# Reading the interface of a minibinder against a Helicobacter DUF2190 family protein

The starting design was a 66-residue minibinder that laid its second and third helices across strands and loops of the target, a DUF2190 family protein from Helicobacter. Every structure and every effect on binding described here was computed, not measured.

Target sequence: MFQDEVRATQALGVAGEPSKAIHSYYNTFAGLASDDNVKFGGFVFSSTDANAKEFEAVGANGGNILGICIKDRAFYGNGVSAAVPKGMPITICNAGNVYIETEKVAKRGQSVEVDTTTGEVTFADAAGANASGWYVVVGNATAAKGVIEISTAKL

Starting design: SSKPMSEEEIRAFAEEFAKNNLGLSKKDLMFAAYDAFRAAGNDSPDQAAAFIKLAIDFRDEFRKQQ

A model of the two together, with the target as the first chain:
């Protein structure tokens, strides 16, 4: 039974109205920080070491882009450094919406570009050779250091 | 603070850890192994990585035997 007909929610929605849930989804998997360049909110890459296990991840001098190292465990705490020590297990997000910090201007809809050698993130109006598969959802107004939201869902 | 272990000690620790945690997913095993390695008083990055790799290998080996 409905709670109250006068207060009935918009259960069916309005045709053509976007839903944030369509653009918010998460896929995560475990990795092992295998260099000193991994950080929370940073991109991580497959290891190019010939002896590397498939779960090894690096923050620079990498192969394929794996995703973003995220904080999904309570044990990290809010005051924990952004740096991830080598040998630490990490959670890698390759689908979803994530906040990252940048000192560059990022505008809604831009492609997030990542240099796998340096780990440097840049933003471009069209996906280029270094496209990560992530896009800016909520950008920043200035080049000052700040947090933006990015997503694997193209706007 | 750091307490280095021999290669033999790391392997033995990893084998016993994996044996006692066969039911964990790979992700949960990695995080639990990291915590156990640090609780044993060793915070060497290279040894922590070696321990976790060995624990995963032993866990996978033991699961094949079941």
């Amino acid at each position: 039974m409905f709670q109250d007909e006068v207060r009935a929610t918009q259960a069916l929605g309005v045709a053509g109205e976007p839903s944030k849930a369509i653009h918010s989804y998460y896929n995560t998997f475990a990795g092992l920080a295998s260099d000193d360049n991994v950080k929370f909110g940073g991109f991580v890459f497959s290891s190019t070491d010939a002896n590397a296990k498939e779960f090894e991840a690096v923050g620079a001098n990498g192969g394929n882009i794996l995703g973003i190292c995220i904080k999904d465990r309570a044990f990290y705490g809010n005051g924990v450094s952004a740096a991830v020590p080598k040998g630490m297990p990490i959670t890698i997000c390759n689908a979803g919406n994530v906040y990252i910090e940048t000192e560059k201007v990022a505008k809604r809809g831009q492609s997030v570009e990542v240099d796998t050698t340096t780990g440097e993130v840049t933003f471009a109006d069209a996906a280029g050779a270094n496209a990560s598969g992530w896009y800016v959802v909520v950008g920043n107004a200035t080049a000052a250091k700040g947090v933006i939201e990015i997503s694997t869902a193209k706007l | 603070s750091s307490k280095p272990m021999s290669e033999e000690e790391i392997r033995a620790f990893a084998e016993e850890f994996a044996k006692n945690n066969l039911g964990l997913s790979k992700k949960d095993l990695m995080f639990a192994a990291y915590d156990a390695f640090r609780a044993a008083g060793n915070d060497s990055p290279d040894q922590a990585a070696a321990f976790i790799k060995l624990a995963i290998d032993f866990r996978d080996e033991f699961r094949k035997q079941q």

From helix 2, the binder's Met30, Phe31 and Tyr34 gathered around target Pro89, while its Lys27 paired with target Asp72. From helix 3, Ile52 and Ile56 met target Leu32 and Phe55, respectively. That helix also supplied salt bridges, from Asp46 to target Lys86, Lys53 to target Glu56, and Asp57 to the target's own Lys53.

## Helices 2 and 3 and the target's strands

K64A: predicted binding held steady versus the starting design, which remained the running best. Neither lysine nor alanine made lasting contact with the target from this position near the end of helix 3.

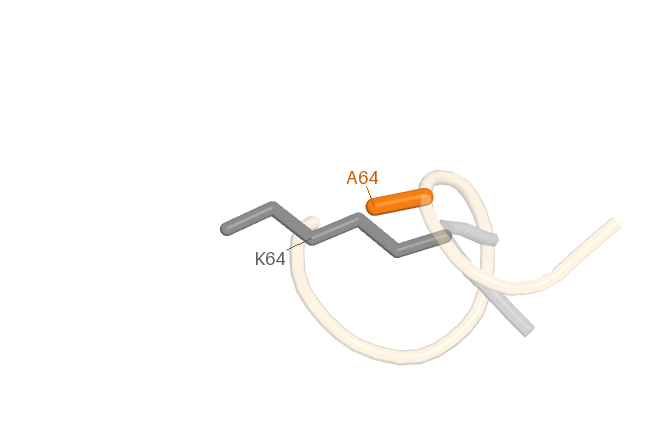
K64A, with the old side chain gray and the new one orange; target residues, blue in the close-ups, are too distant to appear here. These views use one predicted model apiece and draw its polar contacts as dashes; only those that persist from model to model count as bonds in the text.

On a quick pass, K26R+Y34D+A48V+I52V seemed to hurt predicted binding badly. The candidate could not be placed reliably on the target, so its new contacts were unknown. Binder Tyr34 had covered target Gly87, Met88 and Pro89, a surface probably ill suited to a short, charged aspartate, but any of the mutations could have contributed.

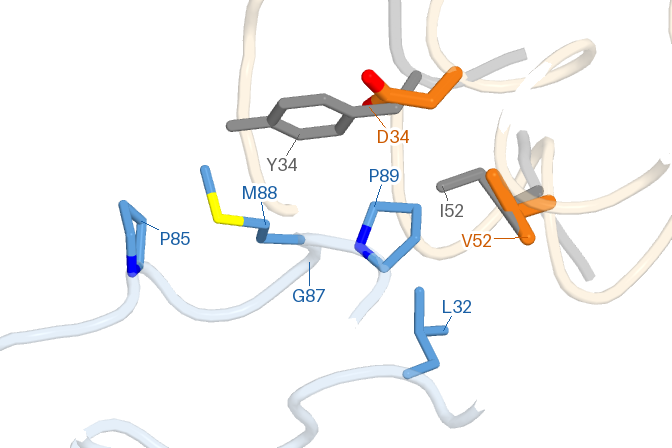
Y34D and I52V, with target Leu32, Pro85, Gly87, Met88 and Pro89.

The D57N candidate, built from the running best, was predicted to be the weaker binder. Asparagine resembles aspartate in size but has no charge, and the salt bridge from helix 3 to target Lys53 dwindled to a glancing touch, suggesting that the charge mattered. Binder Pro45 also slipped off target Lys86, and the two Lys53 side chains drew apart.

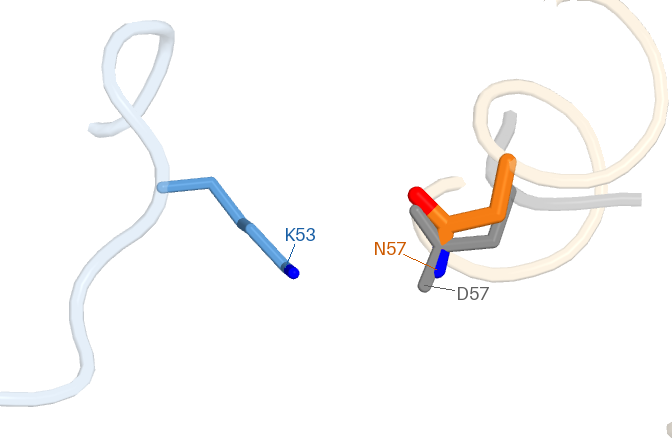
D57N, with target Lys53.

F31T+D46E+A49S+I52L: computed binding deteriorated versus the running best. Binder Phe31 had lain against target Arg73, Pro89 and Ile90, whereas the small threonine met only Phe75. Binder Glu46 kept its charge yet lost the bridge to target Lys86. Contacts at positions 49 and 52 changed little, making the first two mutations the likelier, though unproven, causes.

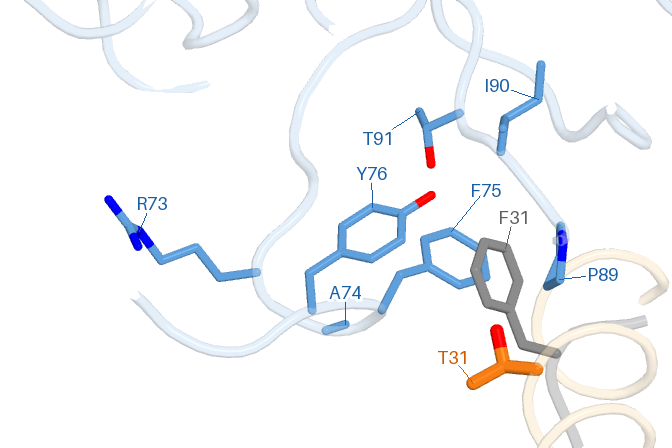
F31T, with target residues including Arg73, Phe75, Pro89 and Ile90.

A quick look at K27I suggested weaker predicted binding. The helix 2 lysine had rested on target Ala30 and Thr91, hydrogen-bonded to Thr91 and paired with Asp72. Isoleucine kept only Ala30. The polar interactions apparently outweighed both relief from the like charge of target Arg73 and a new contact between binder Phe31 and target Tyr76.

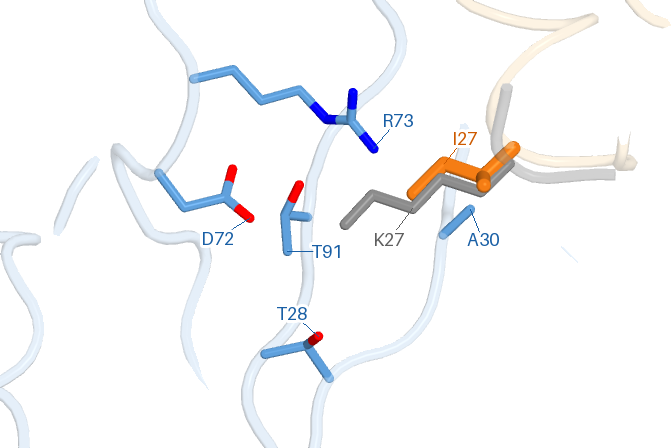
K27I, with target residues including Ala30, Asp72, Arg73 and Thr91.

Built from the same running best, M30R was modelled as a far weaker binder. Methionine had nestled among target Gly31, Leu32, Phe55 and Pro89, and with arginine no dependable binding arrangement emerged. This largely nonpolar site probably could not accommodate a larger, charged side chain.

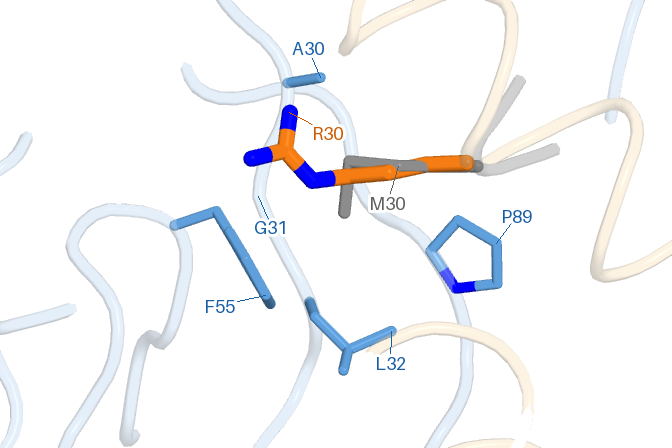
M30R, with target Ala30, Gly31, Leu32, Phe55 and Pro89.

## Around target Lys86 and Gly87

A49V: predicted binding improved greatly, and this candidate became the running best. On helix 3, alanine had only grazed target Leu32 and Gly87, whereas valine leaned against Lys86. Lysine has a long hydrocarbon stem beneath its charged tip, so it can plausibly offer a nonpolar neighbor useful surface. The gain came even though binder Met30 lost touch with target Gly31 and Leu32.

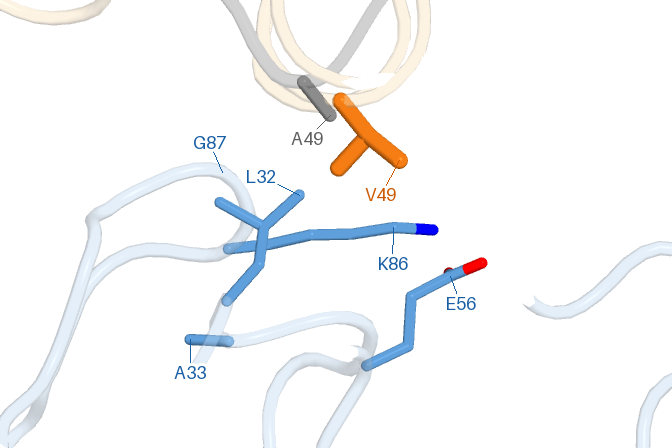
A49V, with target residues including Leu32, Lys86 and Gly87.

At a glance, K26P+Y34R+D46N+V49L seemed to hurt computed binding severely. Binder Leu49 reached more of the target, including Leu32 and Ser34, but Asn46 reduced the salt bridge with target Lys86 to a hydrogen bond. Binder Arg34 bonded to the backbone of target Gly87 while giving up Met88, and binder Phe31 lost target Ile90. Pro26 made no lasting contact and may have disturbed the binder's helix 2. No single cause could be separated out.

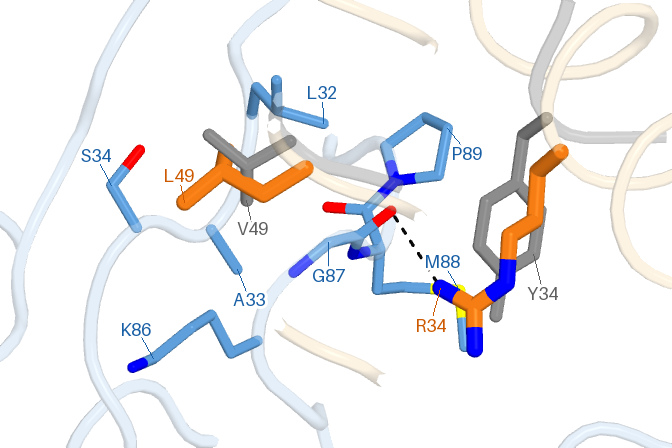
V49L and Y34R, with target residues including Leu32, Ser34, Lys86, Gly87 and Pro89.

The D46A candidate was made from the running best and came out weaker in the prediction. Removing this helix 3 carboxylate erased the salt bridge with target Lys86, and alanine offered no contact in return. As a lone mutation, it gave cleaner evidence that the charge pair was useful.

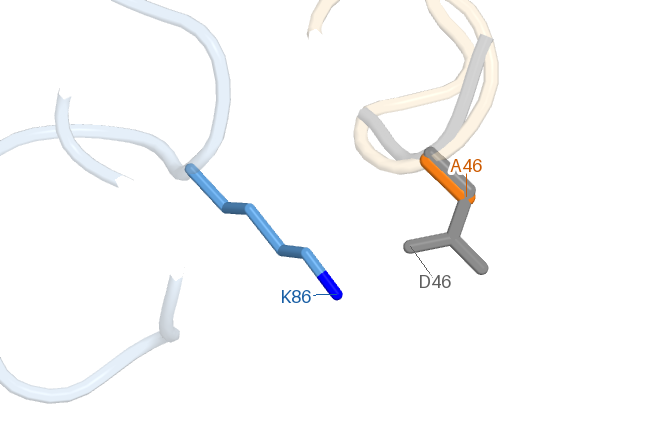
D46A, with target Lys86.

## Between target Phe55, Glu56 and Gly87

M30A+A48G+V49I+K53M: modelled binding deteriorated sharply versus the running best. Binder Ala30 no longer reached target Ala30, Gly48 lost a faint touch on target Gly87, and Met53 gave up the salt bridge to target Glu56 and a hydrogen bond to the Asn51 backbone. Added packing, including binder Ile49 and Met53 against target Leu32, apparently could not offset the combined losses.

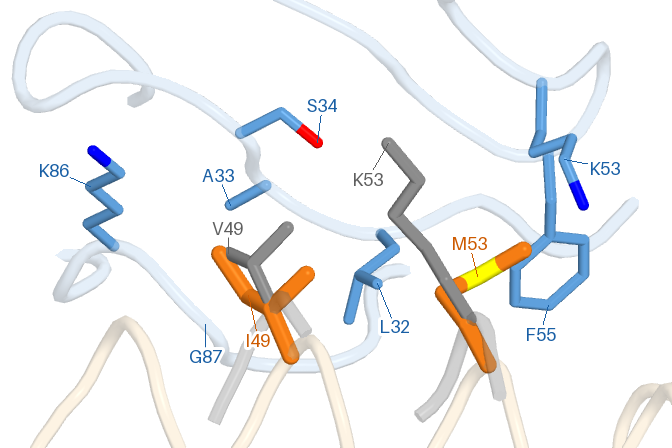
K53M and V49I, with target residues including Leu32, Lys53, Phe55 and Lys86.

On a quick pass, K53R seemed neutral for predicted binding and was not kept. Arginine preserved the bridge from helix 3 to target Glu56 and added one to Asp49, but lost the contact with Phe55 and the backbone bond to Asn51. These changes may have roughly cancelled.

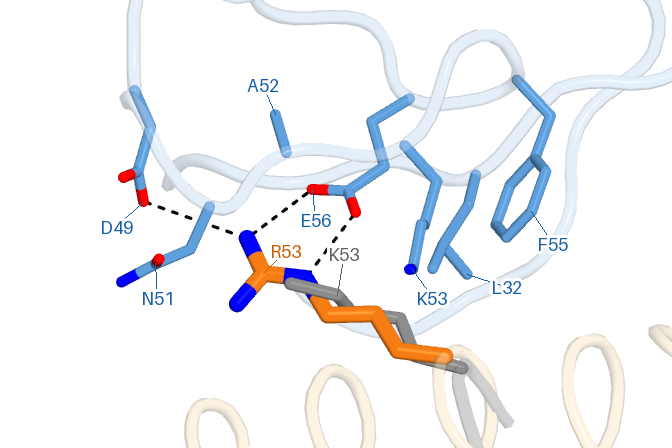
Binder K53R, with target residues including Asp49, Asn51, Phe55 and Glu56.

The M30F candidate, derived from the running best, was computed to be much the weaker binder. Phenylalanine retained methionine's contacts with target Ala30, Phe55 and Pro89 and added Gly31, while binder Val49 gained target Leu32. The contacts did not explain the drop. Perhaps a rigid ring fitted less comfortably than a slender, flexible chain.

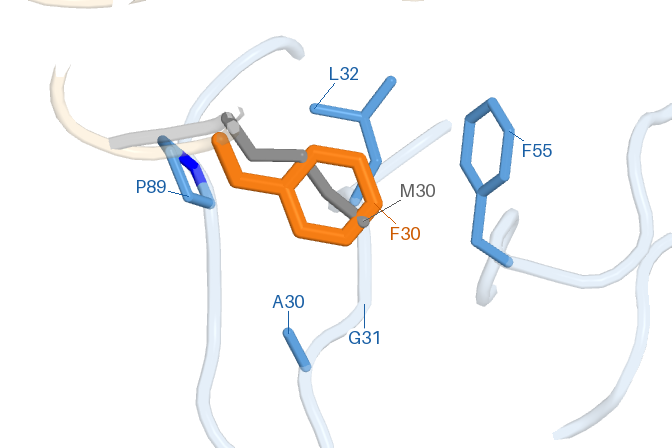
M30F, with target Ala30, Gly31, Leu32, Phe55 and Pro89.

A48S: predicted binding improved, and the mutation joined A49V in the running best. Alanine on helix 3 had only brushed target Gly87, but serine settled against it and hydrogen-bonded to its backbone. Glycine leaves its backbone relatively accessible, which probably made it a good partner for a small hydroxyl side chain.

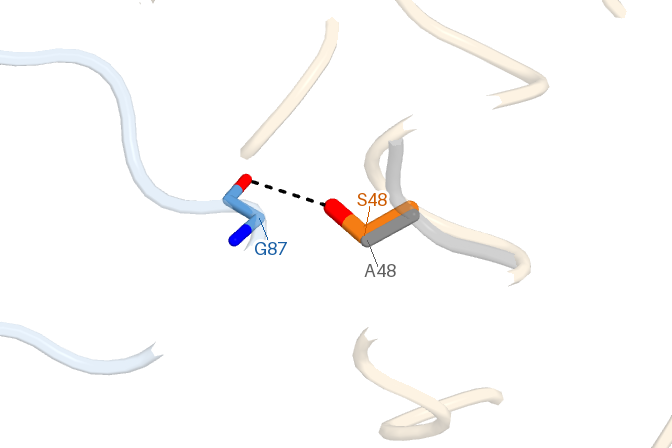
A48S, with target Gly87.

A quick check of K53L pointed to weaker modelled binding. Leucine still touched target Lys53, Phe55 and Glu56 and also reached Leu32, but it could not form the salt bridge with Glu56. Wider nonpolar contact seemed a poor trade for the charge.

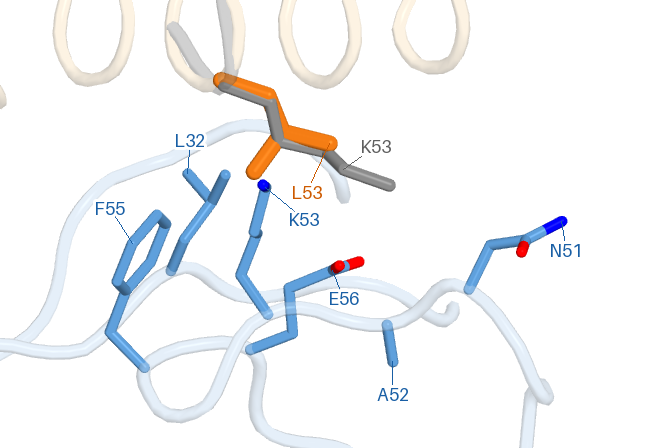
Binder K53L, with target residues including Leu32, Lys53, Phe55 and Glu56.

K53Q was built from the same running best and was predicted to bind far more weakly. Glutamine replaced the salt bridge to target Glu56 with a hydrogen bond, while binder Met30 regained target Gly31 and Leu32. Only arginine had matched lysine here, implying a preference for positive charge. The contacts left unclear why glutamine fared worse than leucine.

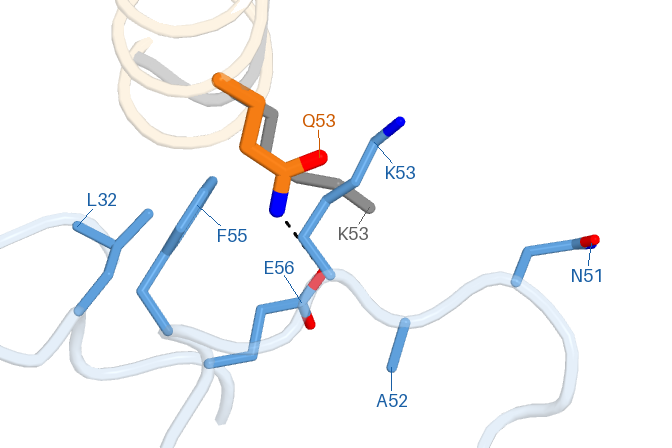
Binder K53Q, with target residues including Lys53, Phe55 and Glu56.

L22I+K26Q+A55V+I56V: computed binding improved over the running best, and all four mutations were carried forward. Binder Gln26 exchanged a salt bridge with target Glu54 for a light touch on Phe55, and the smaller binder Val56 stayed against that same ring. Binder positions 22, in a loop, and 55, in helix 3, had no lasting target contact before or after. Binder Met30 again met target Gly31 and Leu32, but that had also happened with K53Q, so the contacts gave no clear explanation, and no one mutation could be credited.

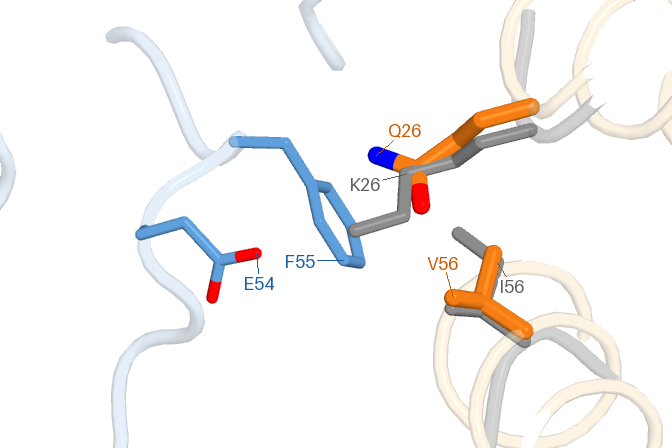
I56V and K26Q, with target Glu54 and Phe55.

## Helix 1 and the binder's N-terminus

At a glance, E7P seemed neutral for predicted binding, and the running best stayed as it was. Neither residue at this helix 1 position engaged the target. Proline often disrupts helices but is better tolerated near their beginnings, which may have applied here.

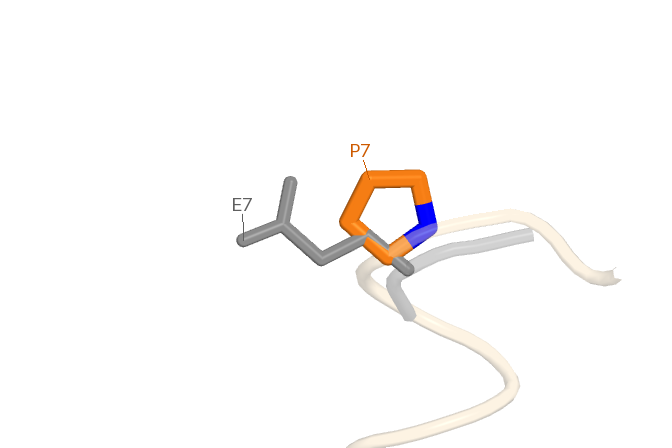
E7P, with no target residue near enough to draw.

The E8K candidate was built from the running best and was modelled as neither stronger nor weaker, so it was not retained. The charge reversal lay outside the contact surface. Binder Phe31 lost a contact with target Phe75 at no evident cost.

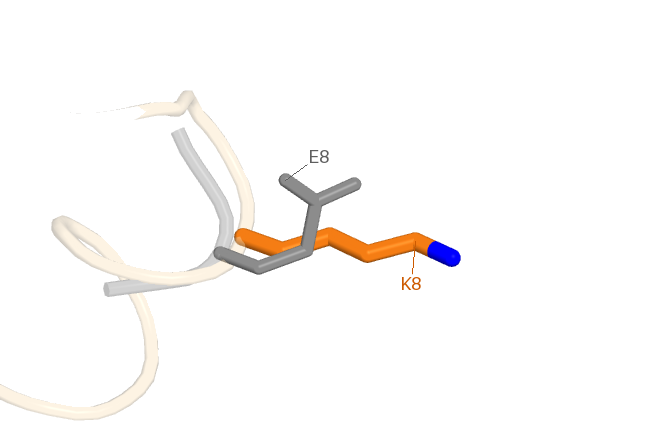
E8K, with no target residue close enough to show.

S2G: predicted binding held steady versus the running best, which was kept. In the binder's N-terminal loop, neither serine nor glycine held on to the target.

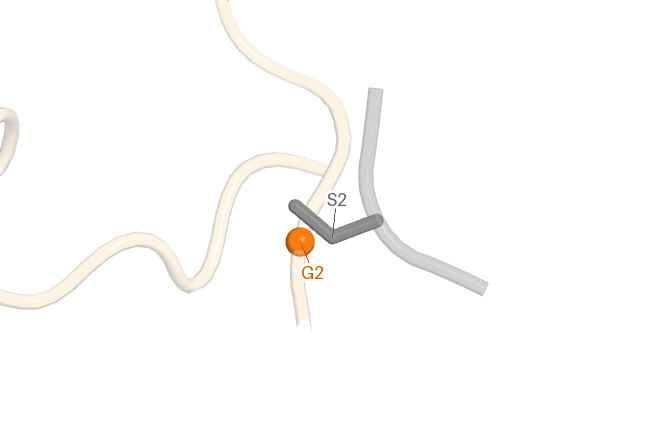
S2G, with no target residue within drawing range.

## The whole interface

The overall best design carried L22I+K26Q+A48S+A49V+A55V+I56V. It was predicted to bind far better than the starting design, and its interface was modelled with confidence.

Final design: SSKPMSEEEIRAFAEEFAKNNIGLSQKDLMFAAYDAFRAAGNDSPDQSVAFIKLVVDFRDEFRKQQ

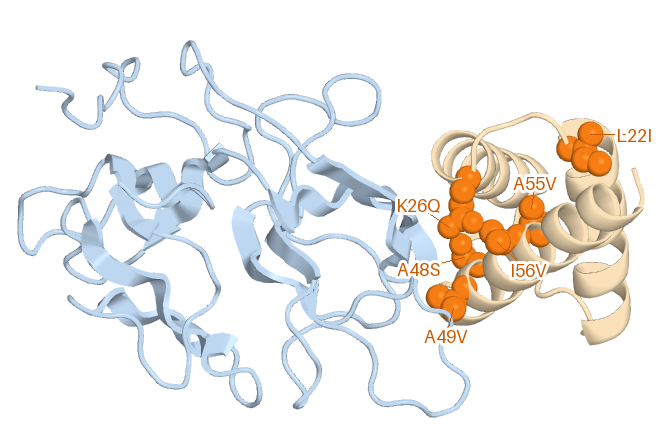
The final complex, with the target pale blue, the binder pale orange and side chains that differ from the start shown as orange spheres.

The predictions favored a closely fitted nonpolar center. Binder Met30, Phe31, Tyr34 and Ile52 surrounded target Pro89, with Met30 and Ile52 also covering target Leu32, and binder Val56 resting on target Phe55. Of these, only position 30 was tested alone, and methionine was strongly preferred to arginine or phenylalanine. Beside this center, modest enlargements of alanine paid off: a branched, nonpolar valine at binder position 49 against target Lys86, and a serine at 48 to bond with the backbone of target Gly87.

They also favored complementary charges around that center: binder Lys27 for target Asp72, binder Asp46 for target Lys86, lysine or arginine at binder position 53 for target Glu56, and binder Asp57 for target Lys53. By these predictions, the changes to avoid were putting a bulkier side chain at position 30 and neutralizing any of those charges, even in exchange for a hydrogen bond or extra packing.